# Reading an antibody interface on a RelE/ParE toxin

The target is a RelE/ParE family toxin from a type II toxin-antitoxin system, and the binder is an antibody Fv. The structures and binding effects described here, however believable, are computed rather than measured.

Target: MAIKTFRQSWLEEFWHTGKHKRAPAELEARLLRKMDMLNRAAALKDLQAPPSNRLHALRGDREGQWAISVSGSWRLCFRFQAGDIFDLELVQYH

Starting design: VH: EVQLQQSGPELVKPGASVKISCKASGYISDDRRDNWMKQSPEKSLEWIGEIDLLDGYTTDNQKFKAKATLTVDKSSSTAYMQLKSLTSEDSAVYYCARDSGLYWGQGTSVTVSS VL: DIVLTQSPASLAVSLGQRATISCRASESSEVAAYANRQWYQQKPGQPPKVLIYALDYLFSGVPARFSGSGSGTDFSLNIHPVEEDDIAMYFCQQYFQGEYTFGGGTKLEIK

Backbone model:
């Protein structure tokens, strides 16, 4: 499984360089670790470990997307298609 | 290995408040989110809420929103749960747990008696 | 509200045999199969201890005679072979759409 596309260009830059001014500074290490999990998982089910990922399908405006938790308020949202991850986006929950 | 140490047992009167602490030791983890659970005398477990120690963000079980308040002291990396307006129905053992239940504290007994 | 119905409430099994504890979630959507599901053991005077997480992942240090499985809204804990040390209470747990829910518990005894 690999991250194929990003919804946010800054997140793509962050993924390739490990830093970006738009990344929440206190979350940088955790965010990179979560993105690495997404890029290396063998299947969507593997994202259930660790359980703090809180892997779940989204509803409403985000129907057809999945999320894993980065922090209490931040999550990575994505589409899962043909065994790969698309439209990866960092979203803050209100 | 993560070790979660909770504050000691509480014996209190109806209407009082208590504040239970939970502190992790043994290693440094950047995924610092603590969950709180209630285990009543009939042994059932209920989830109260979660707090991220990084920024204090909470996710609460609606059932406990008026009863419990979760806070964090970032400088000591200590999570707190305050229970207010206690009644005999609040008598239970309360646990903190980390990493969505992979590691548990030893529990804090709260007894509400007149 | 999501309910986990855990069964049986009490189970007596001979040493060396298989014990199976079942849990059923009230939510039945197709995405519920990705709900994060865990099993805990609890002995008197102790906190719960995780055995299985993410449906079927064995937690570090837990004996391989414990296993988890499931499909749809149903998931189970198997203990084979049952040993004297397995006398305890067992709880299922699920995270689904913002809620953590626990089963009512199963007391395992040796007959």
């Amino acid at each position: 499984m690999a991250i194929k596309t990003f919804r946010q260009s800054w997140l793509e830059e962050f993924w390739h360089t490990g830093k970006h001014k738009r990344a929440p500074a206190e979350l940088e290490a955790r965010l990179l670790r979560k993105m690495d999990m997404l890029n290396r998982a063998a299947a969507l089910k593997d994202l259930q470990a660790p359980p703090s990922n809180r892997l779940h399908a989204l509803r409403g405006d985000r129907e057809g997307q999945w999320a894993i938790s980065v922090s209490g308020s931040w999550r990575l949202c994505f589409r899962f298609q043909a065994g790969d991850i698309f439209d990866l986006e960092l979203v803050q929950y209100h | 290995e993560v070790q979660l140490q909770q504050s000691g047992p509480e014996l209190v009167k109806p209407g009082a408040s208590v504040k239970i602490s939970c502190k992790a030791s043994g290693y440094i983890s950047d995924d610092r989110r603590d969950n709180w659970m209630k285990q009543s005398p009939e042994k059932s477990l209920e989830w109260i809420g979660e707090i991220d120690l990084l920024d204090g963000y909470t996710t609460d079980n609606q059932k406990f929103k008026a009863k419990a308040t979760l806070t964090v002291d970032k400088s000591s990396s200590t999570a707190y749960m305050q229970l207010k307006s206690l009644t005999s129905e609040d008598s239970a053992v309360y646990y903190c747990a980390r990493d969505s239940g992979l590691y548990w504290g030893q529990g804090t007994s709260v007894t509400v008696s007149s | 509200d999501i309910v986990l119905t855990q069964s049986p409430a009490s189970l007596a099994v001979s040493l060396g045999q298989r014990a199976t504890i079942s849990c059923r979630a009230s939510e039945s959507s197709e995405v519920a199969a990705y709900a994060n599901r865990q099993w805990y053991q609890q002995k008197p005077g102790q906190p719960p201890k995780v055995l299985i997480y993410a449906l079927d992942y064995l937690f570090s240090g837990v004996p391989a005679r414990f296993s988890g499985s499931g499909s749809g809204t149903d998931f189970s804990l198997n203990i084979h072979p049952v040993e004297e040390d397995d006398i305890a209470m067992y709880f299922c747990q699920q995270y689904f759409q913002g809620e953590y829910t626990f089963g009512g518990g199963t007391k395992l005894e040796i007959k």

H: and L: mark heavy- and light-chain residues, and unprefixed residues belong to the target. Numbering is sequential along each chain, not an antibody scheme.

The heavy chain initially faces a basic patch, pairing H:Asp30 with Arg33, H:Asp31 with Lys34, H:Glu50 with Arg54 and H:Asp52 with Arg30. CDR-H3 rests against Pro51, while the light chain covers the helical stretch around Lys45 and Gln48. Each mutant is compared with the template, the best design so far.

## 1. L:Arg37→Phe / L:Tyr100→His

What happens with substitutions in CDR-L1 and CDR-L3?

Prediction: The mutant is a better predicted binder and becomes the template. L:His100 preserves the tyrosine's hydrogen bond to Arg54, and neither residue at L:37 steadily contacts the target. Shedding a positive charge may suit this basic surface, but the contacts offer no clear explanation.

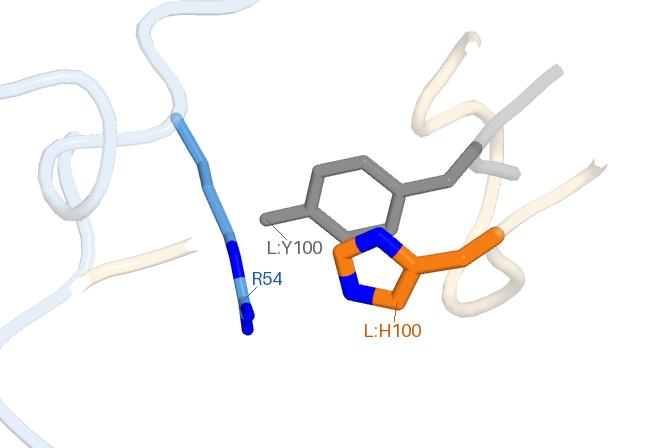
L:Tyr100→His beside Arg54, with the old side chain gray, the new one orange and target residues blue. Here and below, any dashes link polar atoms that lie close in one sampled model; only those that persist from model to model count as bonds in the text.

## 2. H:Arg32→Pro / L:Phe96→Tyr

How do a CDR-H1 proline and an extra CDR-L3 hydroxyl fare?

Prediction: The pair is predicted to be tolerated, with little change, so the template stays. Proline rests against Arg30, which the arginine only grazed, and L:Tyr96 brushes Arg59. H:Asp31 loses its hydrogen bond to Ser52, perhaps offsetting these additions.

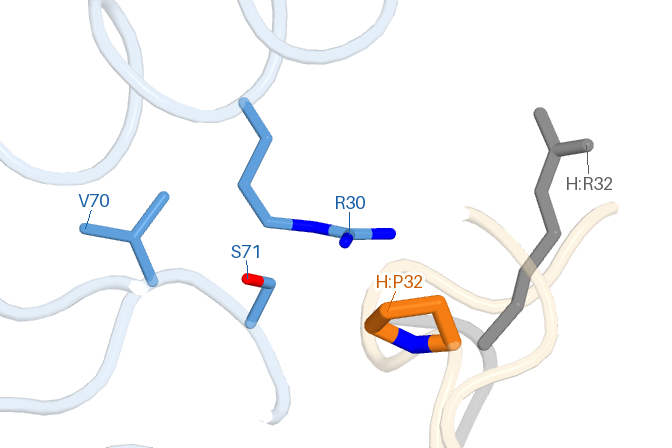
H:Arg32→Pro with Arg30, Val70 and Ser71.

## 3. L:Asn36→Leu / L:Leu55→Val / L:Phe96→Tyr

What if each light-chain loop changes?

Prediction: The predicted effect is negative. L:Asn36 hydrogen-bonded to the backbone of Leu55, which a leucine side chain cannot do. That is the likeliest cost, since the other two positions have little target contact.

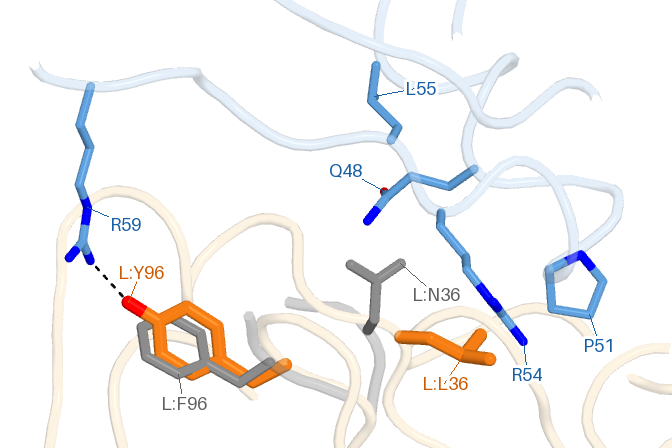
L:Asn36→Leu and L:Phe96→Tyr with Gln48, Pro51, Arg54, Leu55 and Arg59.

## 4. H:Asp30→Thr / H:Leu102→Ile / L:Tyr53→Gln

What follows from altering CDR-H1, CDR-H3 and the light framework?

Prediction: This is a large predicted loss, and the mutant cannot be placed reliably. In the template, H:Asp30 forms a salt bridge with Arg33, while H:Leu102 and L:Tyr53 lie against Pro51. Losing the charge or reshaping that nonpolar contact could be responsible.

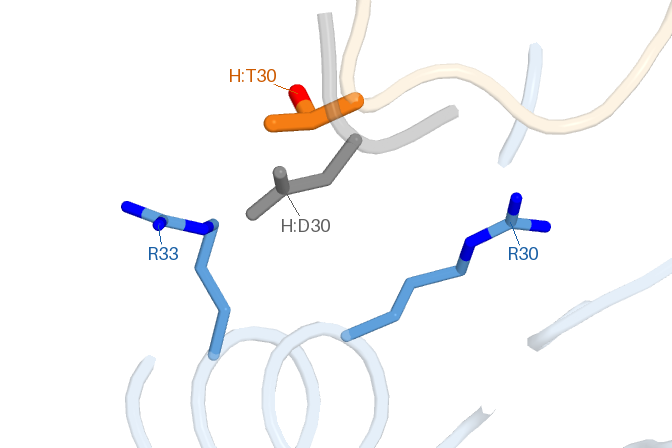
H:Asp30→Thr, laid onto the template's pose, with Arg30 and Arg33.

## 5. L:Ala35→Thr / L:Tyr53→Trp

What do larger side chains do in CDR-L1 and the framework?

Prediction: They are expected to reduce affinity sharply, and the binding mode becomes uncertain. L:Ala35 sat at the edge of Gln48, and L:Tyr53 covered Ala49 and Pro51. Either replacement might crowd this region.

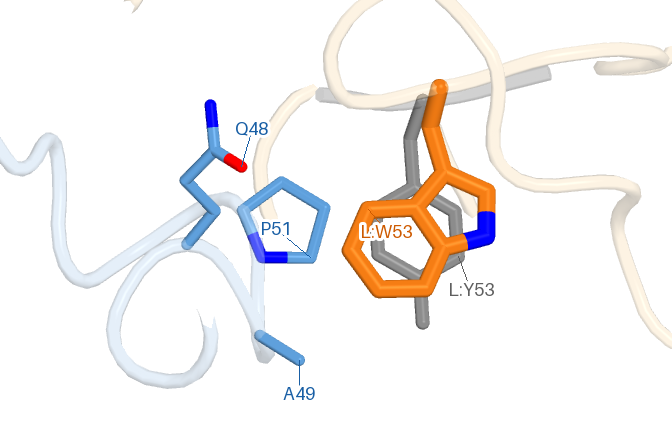
L:Tyr53→Trp with Gln48, Ala49 and Pro51.

## 6. H:Arg32→Pro / H:Gly56→Ile / H:Ser100→Asp

What if each heavy-chain loop changes?

Prediction: The result is a predicted gain, and all three substitutions enter the template. H:Asp100 keeps the serine's contact with Pro51, reaches Ser52 and forms a salt bridge with Arg54. This charge pairing probably matters most, as H:Pro32 only skims Arg30 and H:Ile56 makes no lasting contact.

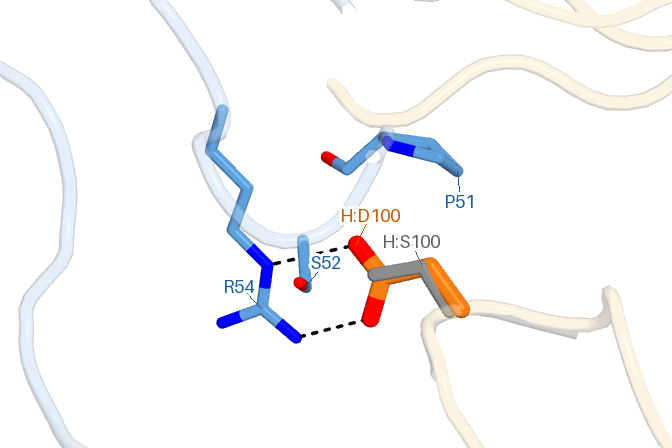
H:Ser100→Asp with Pro51, Ser52 and Arg54.

## 7. H:Asp100→Ser / L:Gln97→Glu

What happens when an acid leaves CDR-H3 and another appears in CDR-L3?

Prediction: The mutant is a poorer predicted binder. L:Glu97 gains a salt bridge to Arg59, but those from H:Asp100 to Arg54 and H:Asp31 to Lys34 disappear. Where a charge sits appears to matter, even when net charge is unchanged.

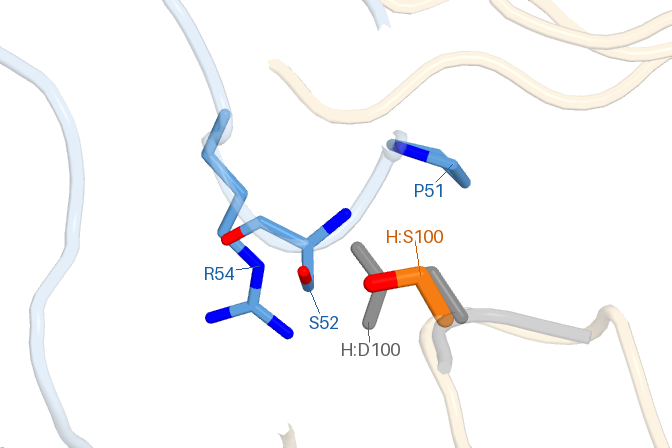
H:Asp100→Ser with Pro51, Ser52 and Arg54.

## 8. H:Pro32→Leu / L:Asn36→Asp / L:Tyr57→Asn

How does the design respond to changes in CDR-H1, CDR-L1 and CDR-L2?

Prediction: The predicted effect is strongly negative. L:Asp36, lacking the amide hydrogen donor, loses the bond to the Leu55 backbone. L:Asn57 gives up the tyrosine's hold on Lys45 and Ala49. H:Leu32 remains peripheral, though neighbouring H:Asp31 loses its salt bridges. Any of these could contribute.

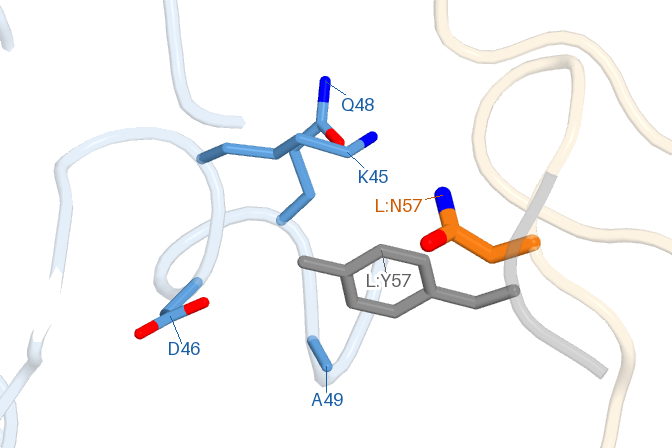
L:Tyr57→Asn with Lys45, Asp46, Gln48 and Ala49.

## 9. H:Asp52→Tyr / H:Asp100→Asn / L:Val31→Phe

What comes of neutralising CDR-H2 and CDR-H3 acids while enlarging a CDR-L1 residue?

Prediction: The combination is predicted to be very damaging. The salt bridges from H:52 to Arg30 and H:100 to Arg54 both become hydrogen bonds. L:Phe31 adds contact with Ala57, apparently too little to compensate.

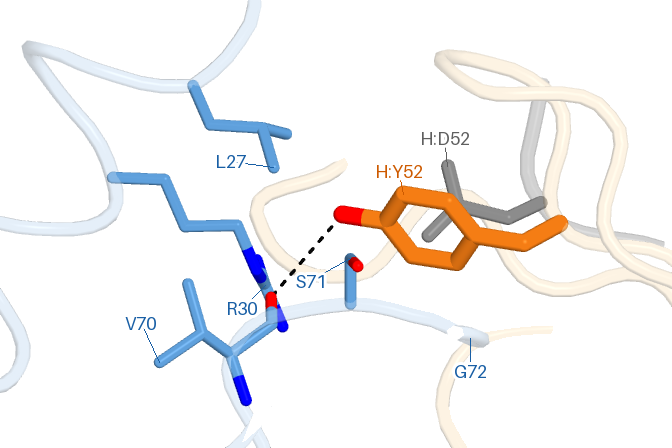
H:Asp52→Tyr with Leu27, Arg30, Val70, Ser71 and Gly72.

## 10. H:Asp52→Glu / L:Tyr95→His

How do a longer CDR-H2 acid and a smaller CDR-L3 ring compare?

Prediction: A large predicted loss follows. Glutamate still pairs with Arg30 but loses the hydrogen bond to the Gly72 backbone, while L:His95 remains against Arg54. Charge alone may not suffice at H:52, although the ring change could also be costly.

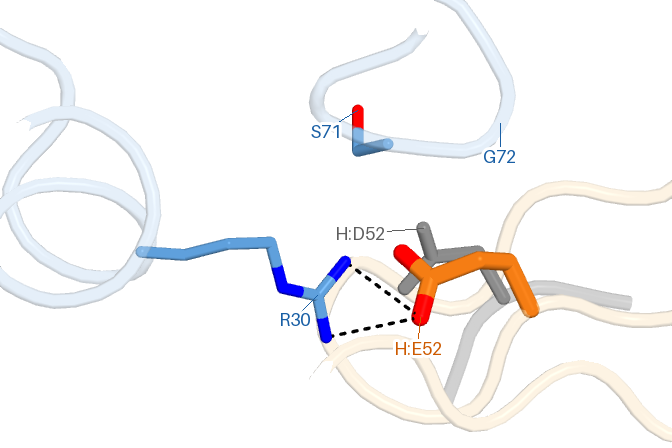
H:Asp52→Glu with Arg30, Ser71 and Gly72.

## 11. H:Asp31→Tyr / H:Tyr57→Phe / H:Asp100→Leu

What if the heavy-chain loops become more hydrophobic?

Prediction: This is expected to reduce affinity greatly, and no dependable placement emerges. The aspartates paired with Arg30, Lys34 and Arg54, which uncharged replacements cannot do. That seems more consequential than the hydroxyl removed from H:Tyr57, beside Gly72 and Ser73.

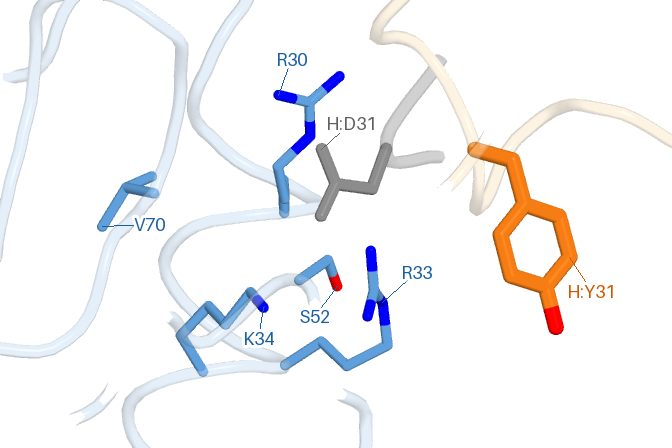
H:Asp31→Tyr with Arg30, Arg33, Lys34, Ser52 and Val70.

## 12. H:Asp100→Ala / L:Tyr34→Arg / L:Tyr57→Thr

What results from replacing the CDR-H3 acid and tyrosines in CDR-L1 and CDR-L2?

Prediction: The mutant is a far poorer predicted binder. L:Tyr34 nestled among Leu44, Lys45, Gln48, Leu55 and Trp66, a largely nonpolar patch probably ill suited to arginine, which only grazes Gln48. H:Ala100 cannot pair with Arg54, and L:Thr57 loses steady contact.

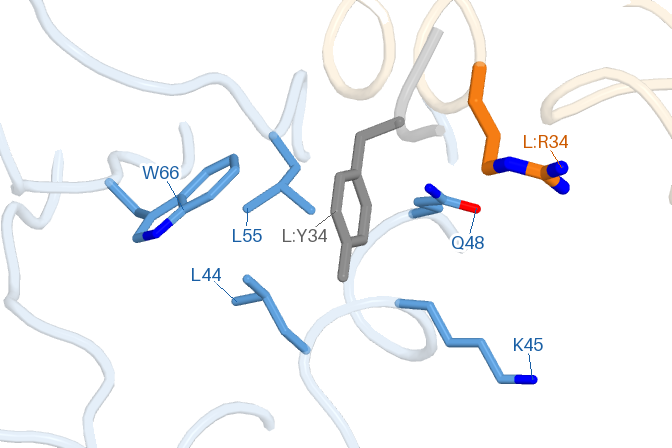
L:Tyr34→Arg with Leu44, Lys45, Gln48, Leu55 and Trp66.

## 13. H:Asp30→Thr / H:Glu50→Leu / H:Tyr57→Trp

How do changes across CDR-H1 and CDR-H2 play out?

Prediction: The predicted effect is severely negative, leaving the binder's position unresolved. The acids that paired with Arg33 and Arg54 are gone, and tryptophan may fit poorly against Gly72 and Ser73. Their separate costs are unknown.

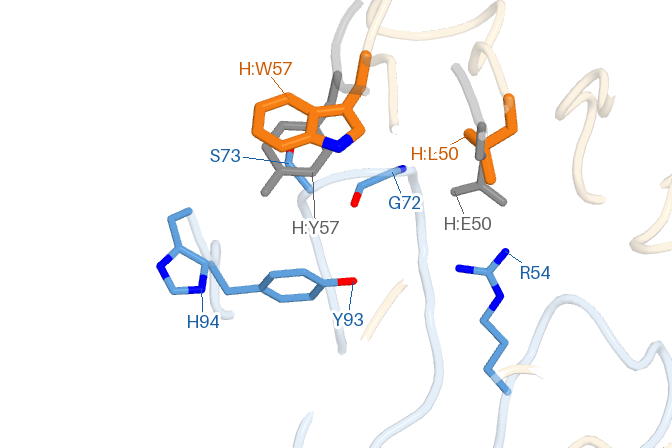
H:Tyr57→Trp and H:Glu50→Leu with Arg54, Gly72, Ser73, Tyr93 and His94.

## 14. H:Asp55→Met / L:Leu55→Val / L:Tyr57→Thr

What about methionine in CDR-H2 with smaller residues in CDR-L2?

Prediction: The set is predicted to be advantageous and becomes the template. H:Asp55 hydrogen-bonded to Ser71 and Ser73, whereas methionine lies against Leu27, Ser71 and Gly72. Covering the nonpolar Leu27 plausibly drives the gain, since both light-chain positions lose contact. Evidently the tyrosine at L:57 can be spared here.

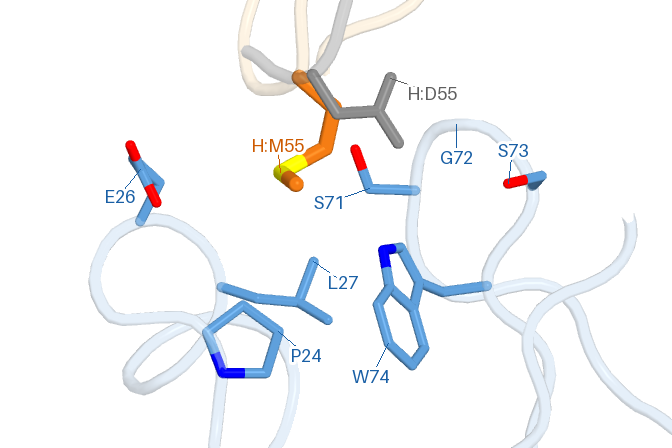
H:Asp55→Met with Leu27, Ser71, Gly72 and Ser73.

## 15. H:Asp52→Asn / H:Asp99→Glu

What do conservative swaps in CDR-H2 and CDR-H3 bring?

Prediction: They bring a large predicted loss. H:Asn52 keeps a hydrogen bond to Ser71 but loses Gly72, and nearby H:Leu54 comes away from Leu27 and Arg30. H:Glu99 gains a hydrogen bond to Ser52. The aspartate at H:52 may help seat its whole loop.

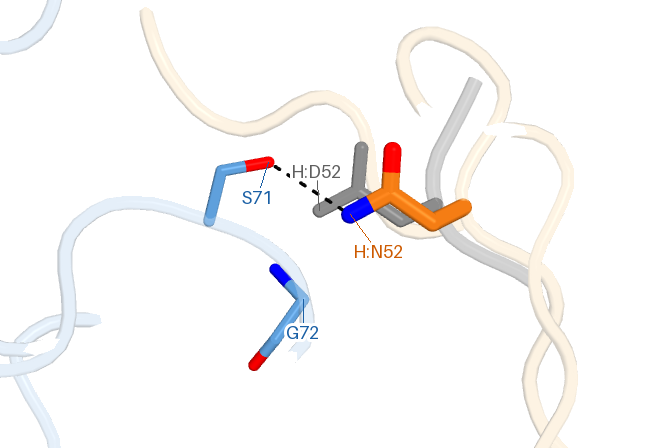
H:Asp52→Asn with Ser71 and Gly72.

## 16. H:Asp100→Ser / L:Tyr53→Ala

What happens with smaller side chains in CDR-H3 and the light framework?

Prediction: The pair is predicted to be highly damaging, with no trustworthy binding mode. Serine cannot form the Arg54 salt bridge, and alanine removes the ring covering Ala49 and Pro51. Earlier designs with H:Ser100 kept a defined position, which casts suspicion on the missing tyrosine.

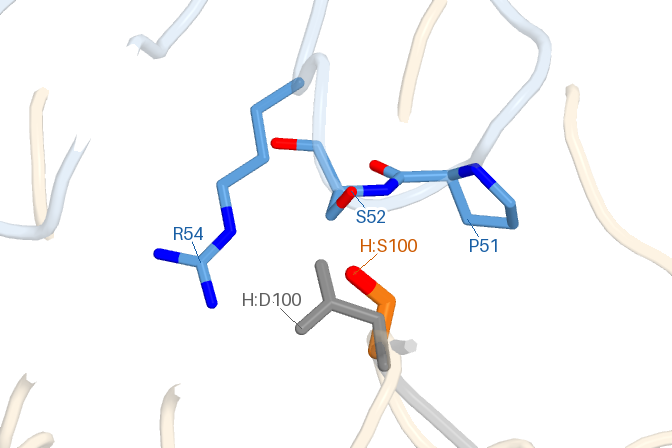
H:Asp100→Ser with Pro51, Ser52 and Arg54.

## 17. H:Met55→Asp / H:Asp100→Ala / L:Ala33→Leu

What if CDR-H2 regains an acid, CDR-H3 loses one and CDR-L1 gains a leucine?

Prediction: The mutant is expected to reduce affinity considerably. H:Asp55 recovers its hydrogen bonds to Ser71 and Ser73 but gives up Leu27, and H:Ala100 forfeits the Arg54 salt bridge. Both likely matter more than L:Leu33, which makes no steady contact.

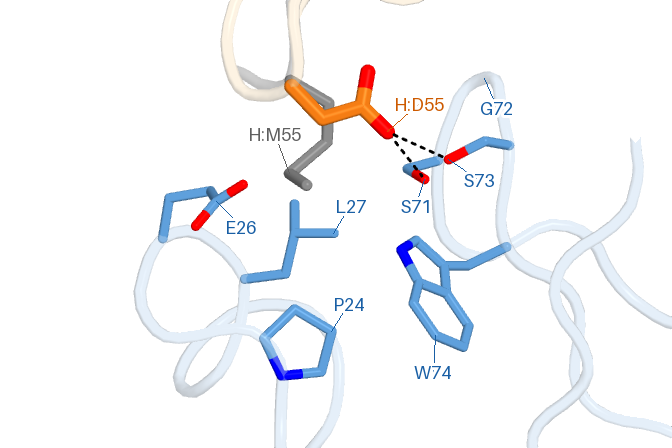
H:Met55→Asp with Leu27, Ser71, Gly72 and Ser73.

## The final design

Mutant 14 is the best overall and a far better predicted binder than the start, with a confidently modelled interface. It carries H:Arg32→Pro / H:Gly56→Ile / H:Asp55→Met / H:Ser100→Asp and L:Arg37→Phe / L:Leu55→Val / L:Tyr57→Thr / L:Tyr100→His.

Final design: VH: EVQLQQSGPELVKPGASVKISCKASGYISDDPRDNWMKQSPEKSLEWIGEIDLLMIYTTDNQKFKAKATLTVDKSSSTAYMQLKSLTSEDSAVYYCARDDGLYWGQGTSVTVSS VL: DIVLTQSPASLAVSLGQRATISCRASESSEVAAYANFQWYQQKPGQPPKVLIYAVDTLFSGVPARFSGSGSGTDFSLNIHPVEEDDIAMYFCQQYFQGEHTFGGGTKLEIK

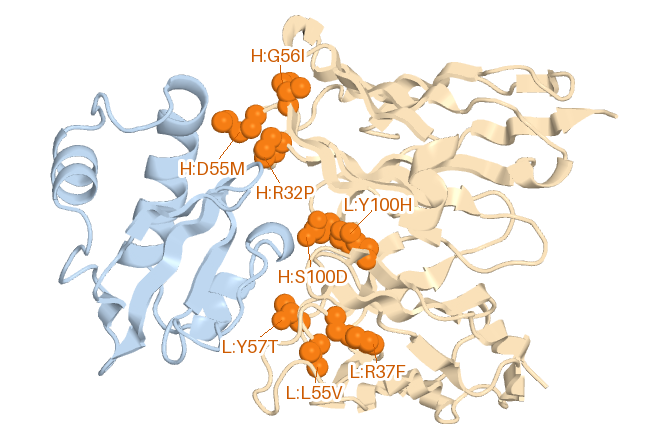
The final complex, with the target pale blue, the binder pale orange and side chains that differ from the start as orange spheres.

## What this target wants

Because substitutions came in groups, preferences at single positions are inferences. The predictions favor well-placed acids: H:Asp30 and H:Asp31 at the basic patch around Arg30 and Arg33, and H:Glu50 and H:Asp100 at Arg54. They also favor aspartate specifically at H:52, beside Ser71 and Gly72, and asparagine at L:36, bonding to the Leu55 backbone.

Nonpolar contacts complete the interface: H:Leu54 and H:Met55 against Leu27, L:Tyr34 in the patch around Leu44 and Trp66, and L:Tyr53 over Ala49 and Pro51. The predictions argue against neutralising the arginine-facing acids, putting arginine at L:34 or resizing L:Tyr53. An acid is not favored everywhere, however: beside Leu27, the predictions lean toward a flexible hydrophobic side chain.